# Sequence changes in a minibinder against a glutaredoxin-like domain (DUF836)

Target, the glutaredoxin-like domain: MTTLTLIGKPDCHLCDVASEVIDAVIAELPDAAAEQIEIVEASIKDDPALYELWWEKIPVVLIDGELHAHWRVSPDRLRAALEESVRTVAQSDQKESK

Starting minibinder, 79 residues: PKSAEEILKAAEELYNKYKDKDEDVEAVEEFSNKLSAIVKENFSGESLELVKKLMLESNSEKPIEDAYMVIVKALIILS

The two are predicted to dock like this:
């Protein structure tokens, strides 16, 4: 299971753009890969710890808790990162089976 | 301690290095980290809260320019 976290704030144009990029990239993935990805949205309005950590970088995209991108999200880089994360899980399962 | 003019100069020099790199994820991260260092070294207490408030209010498509302008606006208000 790959977790993609979008950390945003209210009334945030770049957050909306990032969300649209994320949705488009997920829609392009095969259904099997997309099913391995959980999207979590969080807002700094509701979580002071996230605000203190990320206030100058919103929106933030994390993949499995690691910073992937902030402010702007590259569709090509995001797709590559998600495919690699899903592929690594699949390879681990296949390698363990052999 | 840095004067307002010295802080603005440091922020402007950083902005000029990165202003055309909004689409480069690594460059954006480098800018953000270096700008954060400038802010945390030179703003504290109420002045830092002003910077955070101005960052919250920023809402444009150019995050590097927005962050630089937050510094400019904060220094103008504090002057």
């Amino acid at each position: 299971m790959t977790t993609l976290t979008l950390i945003g704030k209210p009334d945030c144009h770049l957050c909306d753009v990032a969300s649209e990029v994320i949705d488009a990239v997920i829609a392009e993935l095969p259904d099997a890969a997309a099913e391995q990805i959980e999207i979590v949205e969080a807002s700094i309005k509701d979580d002071p710890a996230l605000y203190e950590l990320w206030w100058e970088k919103i929106p933030v995209v994390l993949i499995d808790g690691e910073l992937h991108a902030h402010w702007r999200v590259s569709p090509d880089r995001l797709r590559a990162a998600l495919e690699e994360s899903v592929r690594t899980v699949a390879q681990s399962d296949q390698k363990e089976s052999k | 301690p840095k004067s307002a003019e010295e802080i603005l100069k440091a922020a402007e020099e950083l902005y000029n290095k990165y202003k055309d790199k909004d689409e480069d994820v690594e460059a954006v991260e480098e800018f953000s980290n270096k700008l954060s260092a400038i802010v945390k070294e030179n703003f504290s207490g109420e002045s830092l809260e002003l910077v955070k408030k101005l960052m919250l209010e920023s809402n444009s498509e150019k995050p590097i320019e927005d962050a630089y302008m937050v510094i400019v606006k904060a220094l103008i208000i504090l002057s």

All structures and binding outcomes described here were predicted by computation, and none came from an experiment.

In the starting model, binder helix 2 lay against target residues E56, K57, H70, W71 and R77. Helix 3 met target K9, I44, Y51, E52 and W55, while the following loop and helix 4 reached target K9, D11, H13, L14, W71 and R72. Each variant was made from, and compared with, the best design up to that point, termed the parent sequence.

## 1. E23N/V25I

E23N/V25I was predicted to leave binding essentially unchanged. Binder loop residue 23 only grazed target R72 as either glutamate or asparagine, and I25 in helix 2 rested against target R77 as valine had. Binder E29 lost its packing on target H70. The parent sequence was kept.

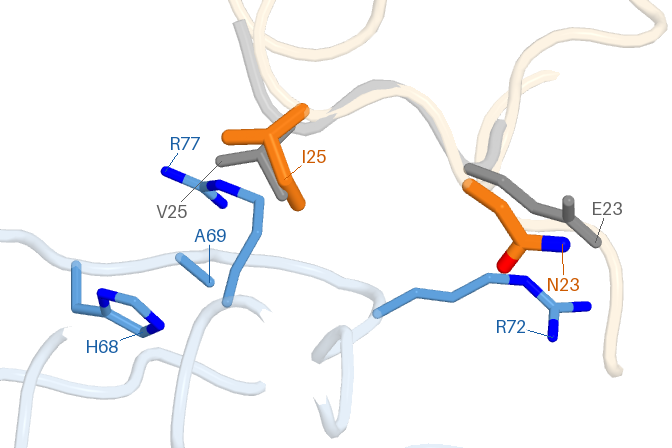
E23N/V25I near target H68, A69, R72 and R77, with old side chains in gray, new ones in orange and target residues in blue. Dashes in these pictures mark polar contacts in a single prediction; the text goes by what most predictions agree on, which may be fewer bonds.

## 2. V25L/K62E

With V25L/K62E, the binder was expected to bind about as tightly as before. The longer L25 reached target R72 as well as R77, while loop residue 62 lost its marginal contact with R72. Binder D22 gained a salt bridge to that arginine, but binder E29 and A67 no longer packed against target H70 and W71, respectively. Gains and losses may have cancelled, and neither change was retained.

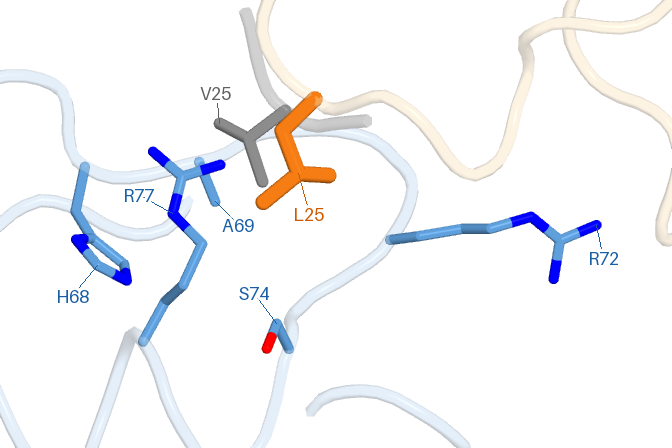
V25L with target H68, A69, R72, S74 and R77.

## 3. P63A

The modelled interface of P63A was likely worse than that of the parent sequence, which was kept. P63, in binder helix 4, had packed against target L14 and W71, whereas the alanine variant could not be placed reliably on the target. The proline ring may supply both a nonpolar fit and backbone rigidity.

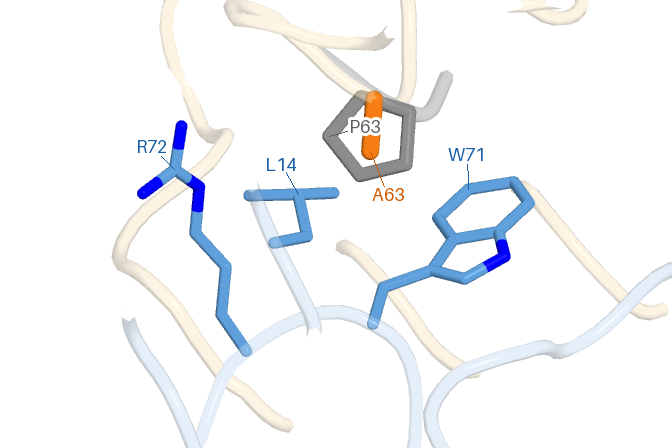
P63A beside target L14, W71 and R72.

## 4. S32L/A67V

S32L/A67V was predicted to reduce binding greatly and was dropped. S32 in helix 2 had lain against target H70 and W71, and A67 in helix 4 against the same tryptophan. No dependable binding geometry emerged. Enlarging two small residues may have crowded W71, although their effects were not separated.

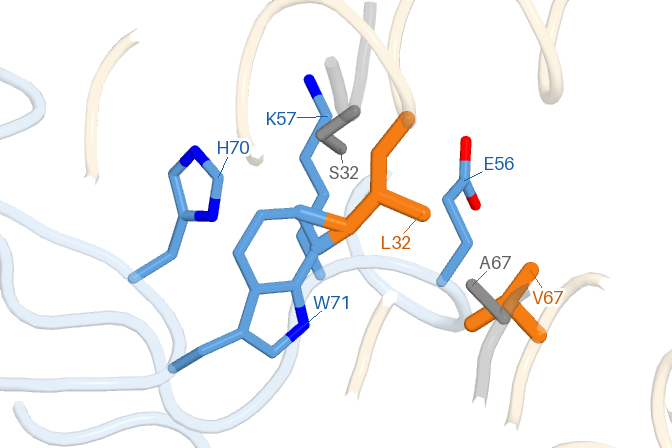
S32L/A67V with target E56, K57, H70 and W71.

## 5. E26K/S32E

With E26K/S32E, the binder was expected to bind far less tightly, and the parent sequence stood. The variant's position on the target was uncertain. Since binder E26 had only brushed target R77, a long, charged residue 32 against target H70 and W71 seemed the likelier cause, though repulsion between the new lysine and R77 remained possible.

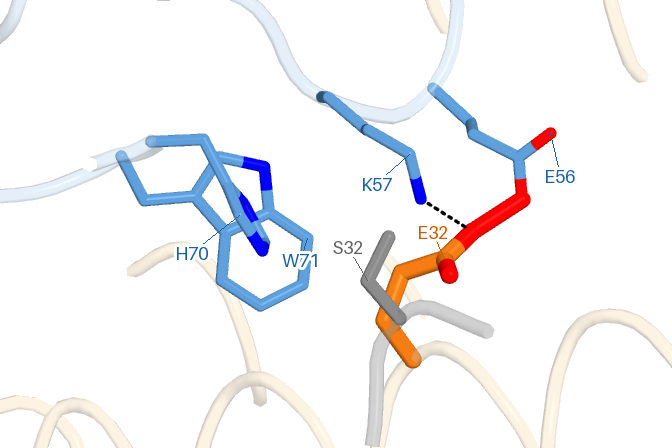
S32E with target E56, K57, H70 and W71.

## 6. E26F

The computed interface of E26F was probably on a par with that of the parent sequence. Phenylalanine in helix 2 packed against target R77, which glutamate had scarcely reached. Aromatic rings can pair well with arginine, but this added contact brought no evident benefit, and the change was not kept.

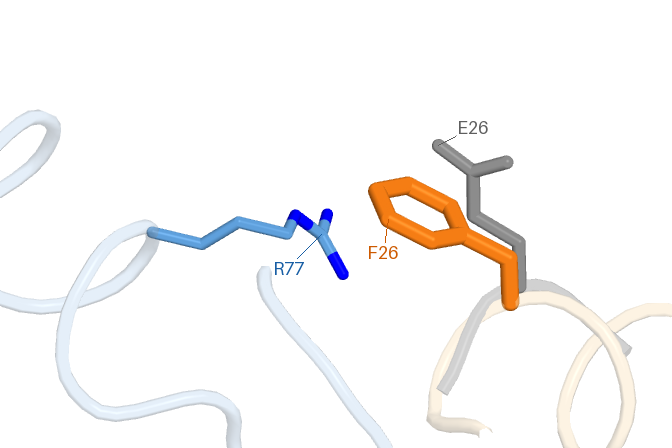
E26F beside target R77, with the old binder superimposed on the new pose.

## 7. E23L/P63V

E23L/P63V was predicted to weaken binding severely and was discarded. It gave no trustworthy complex from which to read new contacts. Binder E23 had been only in glancing contact with target R72, so suspicion fell on the loss of P63 from target L14 and W71, in line with P63A. A contribution from L23 could not be excluded.

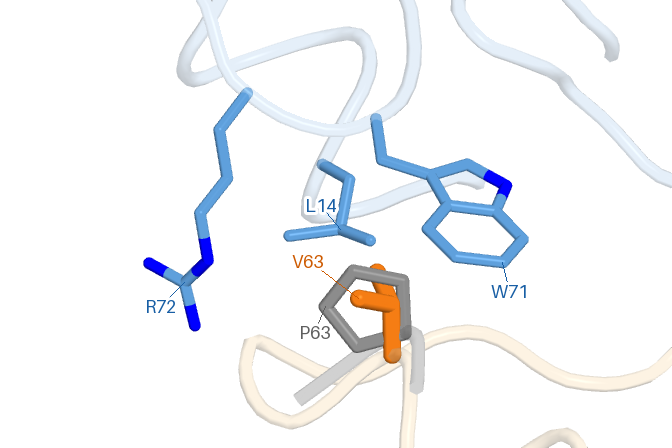
P63V beside target L14, W71 and R72.

## 8. E23D

With E23D, the binder was expected to bind about as tightly as the parent sequence, which was retained. Aspartate turned the loop's faint contact with target R72 into a salt bridge. Ion pairs at an interface edge often yield little because water competes for both charges, which may have applied here.

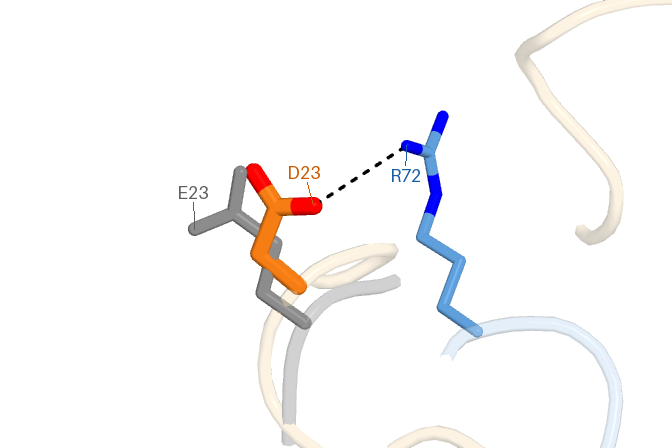
E23D beside target R72.

## 9. M55R

The modelled interface of M55R was likely better than that of the parent sequence. Methionine in helix 3 had packed against target W55 and hydrogen-bonded through its backbone to target K9. Arginine kept both interactions, reached target W71 and added a hydrogen bond to the backbone of target E56. Its aliphatic stem apparently stood in for methionine while its tip supplied a donor. M55R was carried forward.

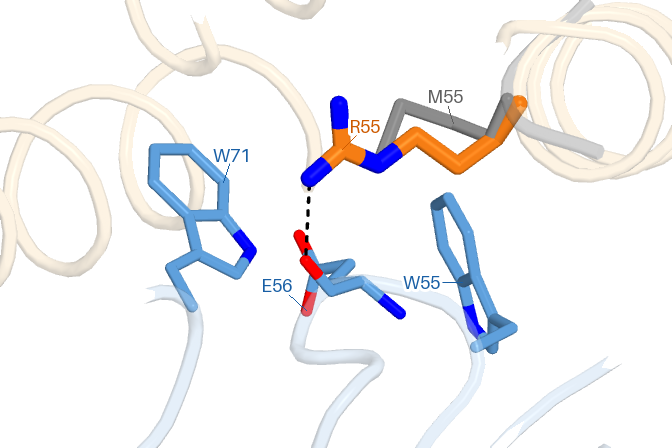
M55R among target W55, E56 and W71.

## 10. E61D

E61D was predicted to have little effect on binding and was not adopted. Either acidic residue in this binder loop rested on target H13 and hydrogen-bonded to target R72. That bond came from the binder's backbone, which may explain why side-chain length mattered little.

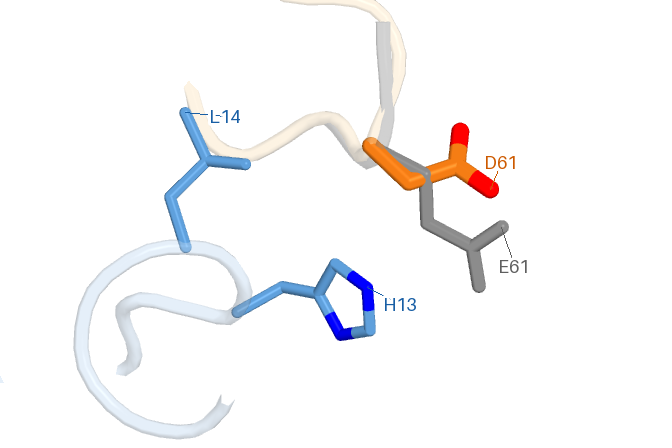
E61D near target H13 and L14.

## 11. E29T/N33I

With E29T/N33I, the binder was expected to bind less tightly, so neither helix 2 change was kept. In the parent sequence, E29 packed against target H70 and formed a salt bridge with target R77, while N33 hydrogen-bonded to target K57. T29 hardly reached the histidine, and I33 made no persistent contact. The loss of either polar interaction, or both, could have been responsible.

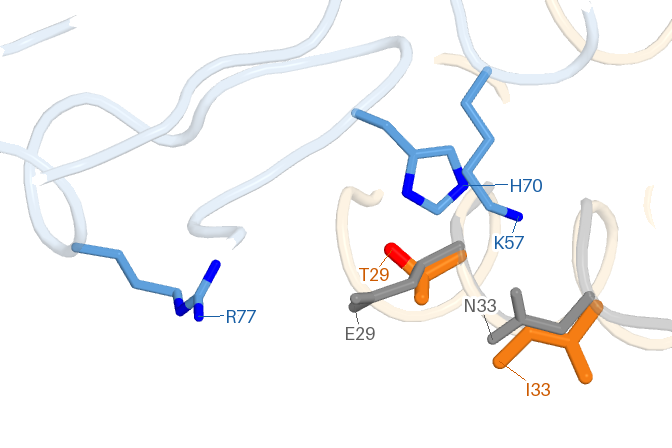
E29T/N33I with target K57, H70 and R77.

## 12. S36R

The computed interface of S36R was likely much poorer than that of the parent sequence, and the change was rejected. S36 in helix 2 had hydrogen-bonded to target E56, whereas the variant settled into no convincing orientation. Although arginine complements glutamate in charge, it was probably too bulky for this position.

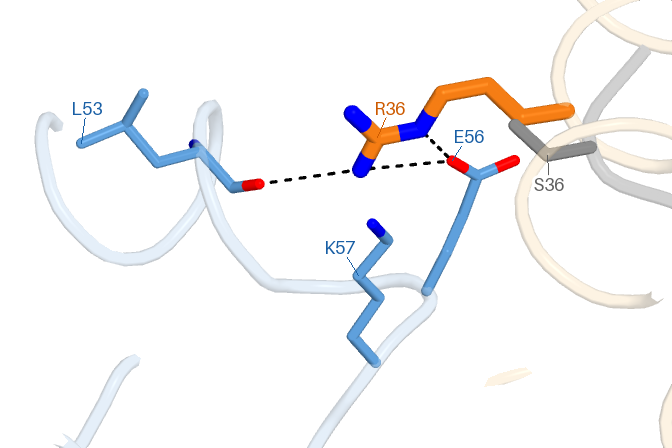
S36R near target L53, E56 and K57.

## 13. N33D/L56F

N33D/L56F was predicted to enhance binding. D33 replaced the hydrogen bond to target K57 with a salt bridge. In helix 3, F56 preserved leucine's backbone hydrogen bond to target K9 and its packing against target I44 and Y51, and the broader ring also covered target K9, P10 and K45. Binder N59 gained packing and a further hydrogen bond with target H13. Charge pairing and fuller packing were both plausible contributors, and the two changes joined M55R in the parent sequence.

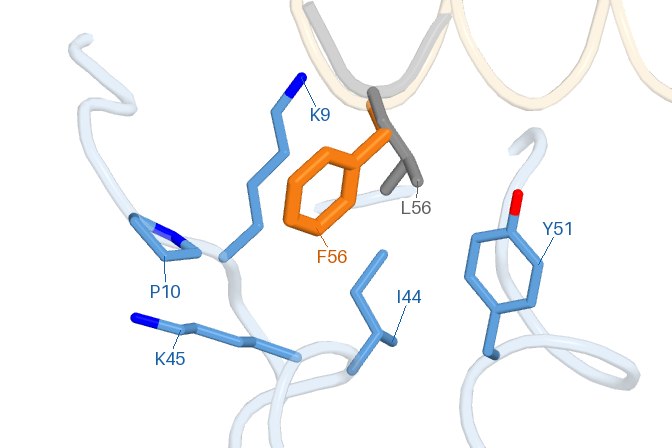
L56F among target K9, P10, I44, K45 and Y51.

## 14. N59D

With N59D, the binder was expected to hold the target about as tightly as before. Loop residue N59 had hydrogen-bonded to the backbones of target D11 and H13 and engaged the histidine side chain. D59 kept the packing and backbone bond with H13, lost the other hydrogen bonds and added packing against target C12. The exchange appeared roughly even and was not retained.

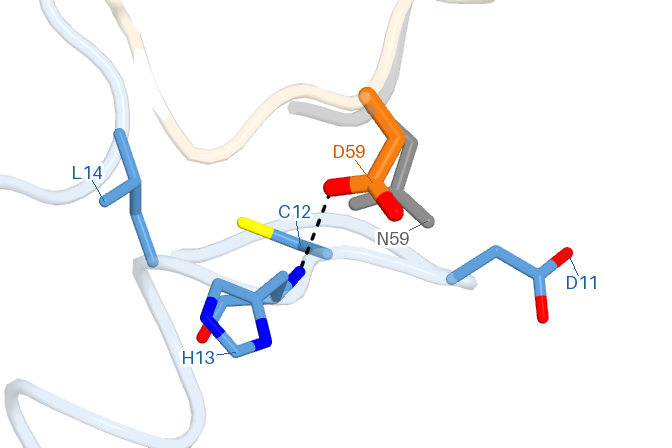
N59D beside target D11, C12, H13 and L14.

## 15. S32L/E61Q

The modelled interface of S32L/E61Q was likely far worse than that of the parent sequence, which was kept. Binder S32 had hydrogen-bonded to target H70 and packed against it and W71, while binder E61 bonded to target R72 through its backbone. The variant's contacts could not be assigned reliably. Glutamine could in principle keep a backbone bond, so crowding at position 32 was again the simpler explanation.

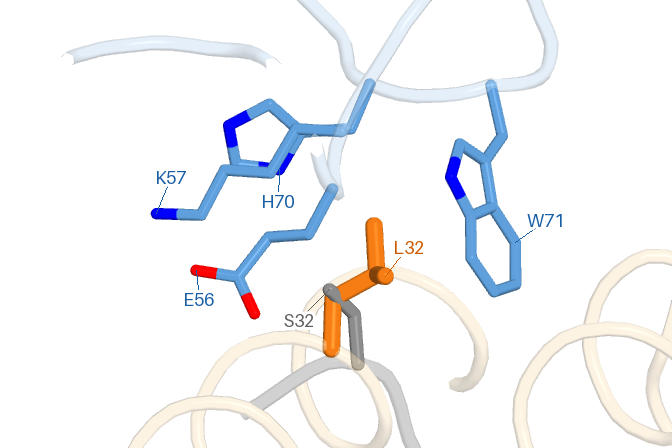
S32L with target E56, K57, H70 and W71.

## 16. E61D/I77K

E61D/I77K was predicted to make no appreciable difference to binding. D61 kept its backbone hydrogen bond to target R72 and gained packing against target H13, while binder N59 lost its packing and side-chain hydrogen bond with that histidine. Binder residue 77, in helix 4, had no lasting target contact before or after. Neither change was carried forward.

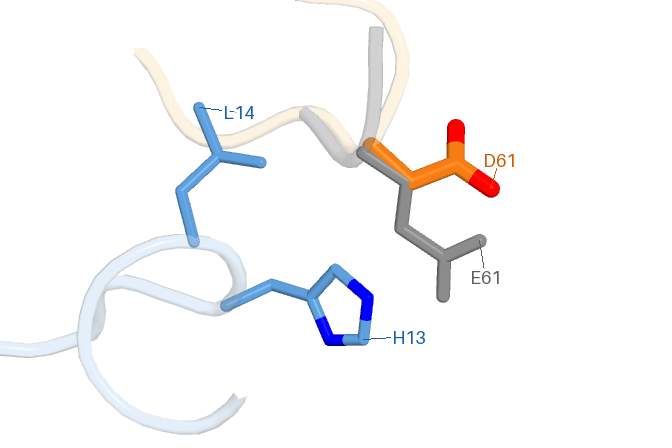
E61D with target H13 and L14.

## 17. F31L/K40Y

With F31L/K40Y, the binder was expected to bind more tightly, and both helix 2 changes were adopted. L31 packed against target W71 as phenylalanine had. K40 had made no stable contact, whereas Y40 both packed against and hydrogen-bonded to target W55. This was a plausible source of the gain, although neither change was tested alone.

Elsewhere, binder D22 traded a backbone hydrogen bond to target R72 for packing and a salt bridge. Binder V28 replaced E29 against target H70, and binder V25 lost contact with target S74.

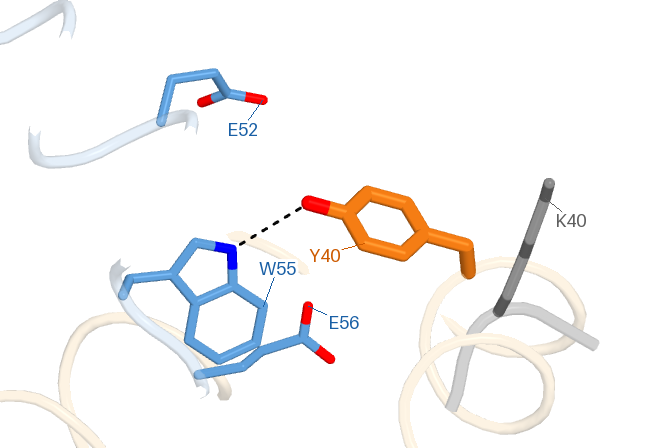
K40Y near target E52, W55 and E56.

## Final design and preferences of the target

The best design carried F31L/N33D/K40Y/M55R/L56F. Its interface was modelled with confidence, and its predicted binding was far better than that of the starting minibinder.

Final sequence: PKSAEEILKAAEELYNKYKDKDEDVEAVEELSDKLSAIVYENFSGESLELVKKLRFESNSEKPIEDAYMVIVKALIILS

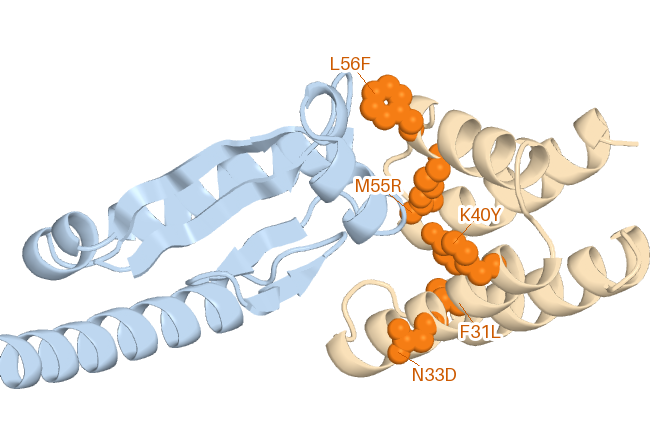
The whole final complex, with the target in pale blue, the binder in pale orange and side chains that differ from the start as orange spheres.

The predictions favored a binder that covered both target tryptophans with nonpolar surface. In the final model, binder V39, Y40, V51, K52 and R55 surrounded target W55, while binder V28, L31, P63 and I64 met target W71. Arginine at position 55, combining a long stem with a hydrogen-bonding tip, was the only improvement isolated as a single change. Aromatic residues at 40 and 56, the latter spanning target K9, P10, I44, K45 and Y51, were each favored as part of a pair.

Polar contacts bordered this core. Binder D22 and K52 formed salt bridges with target R72 and E52, respectively, binder S36 bonded to target E56, and the binder segment from 55 to 61 hydrogen-bonded to target K9, D11, H13 and R72, largely through backbone atoms. Polar or acidic residues appeared preferable at binder positions 29 and 33, although their contacts did not persist in the final model.

The predictions argued against replacing binder P63 or putting a bulky residue at 36. They also favored keeping S32 small, since every variant that enlarged it fared far worse, albeit always alongside a second change. Extra contacts from binder positions 23, 25 and 26 to the target's arginines brought no clear predicted gain.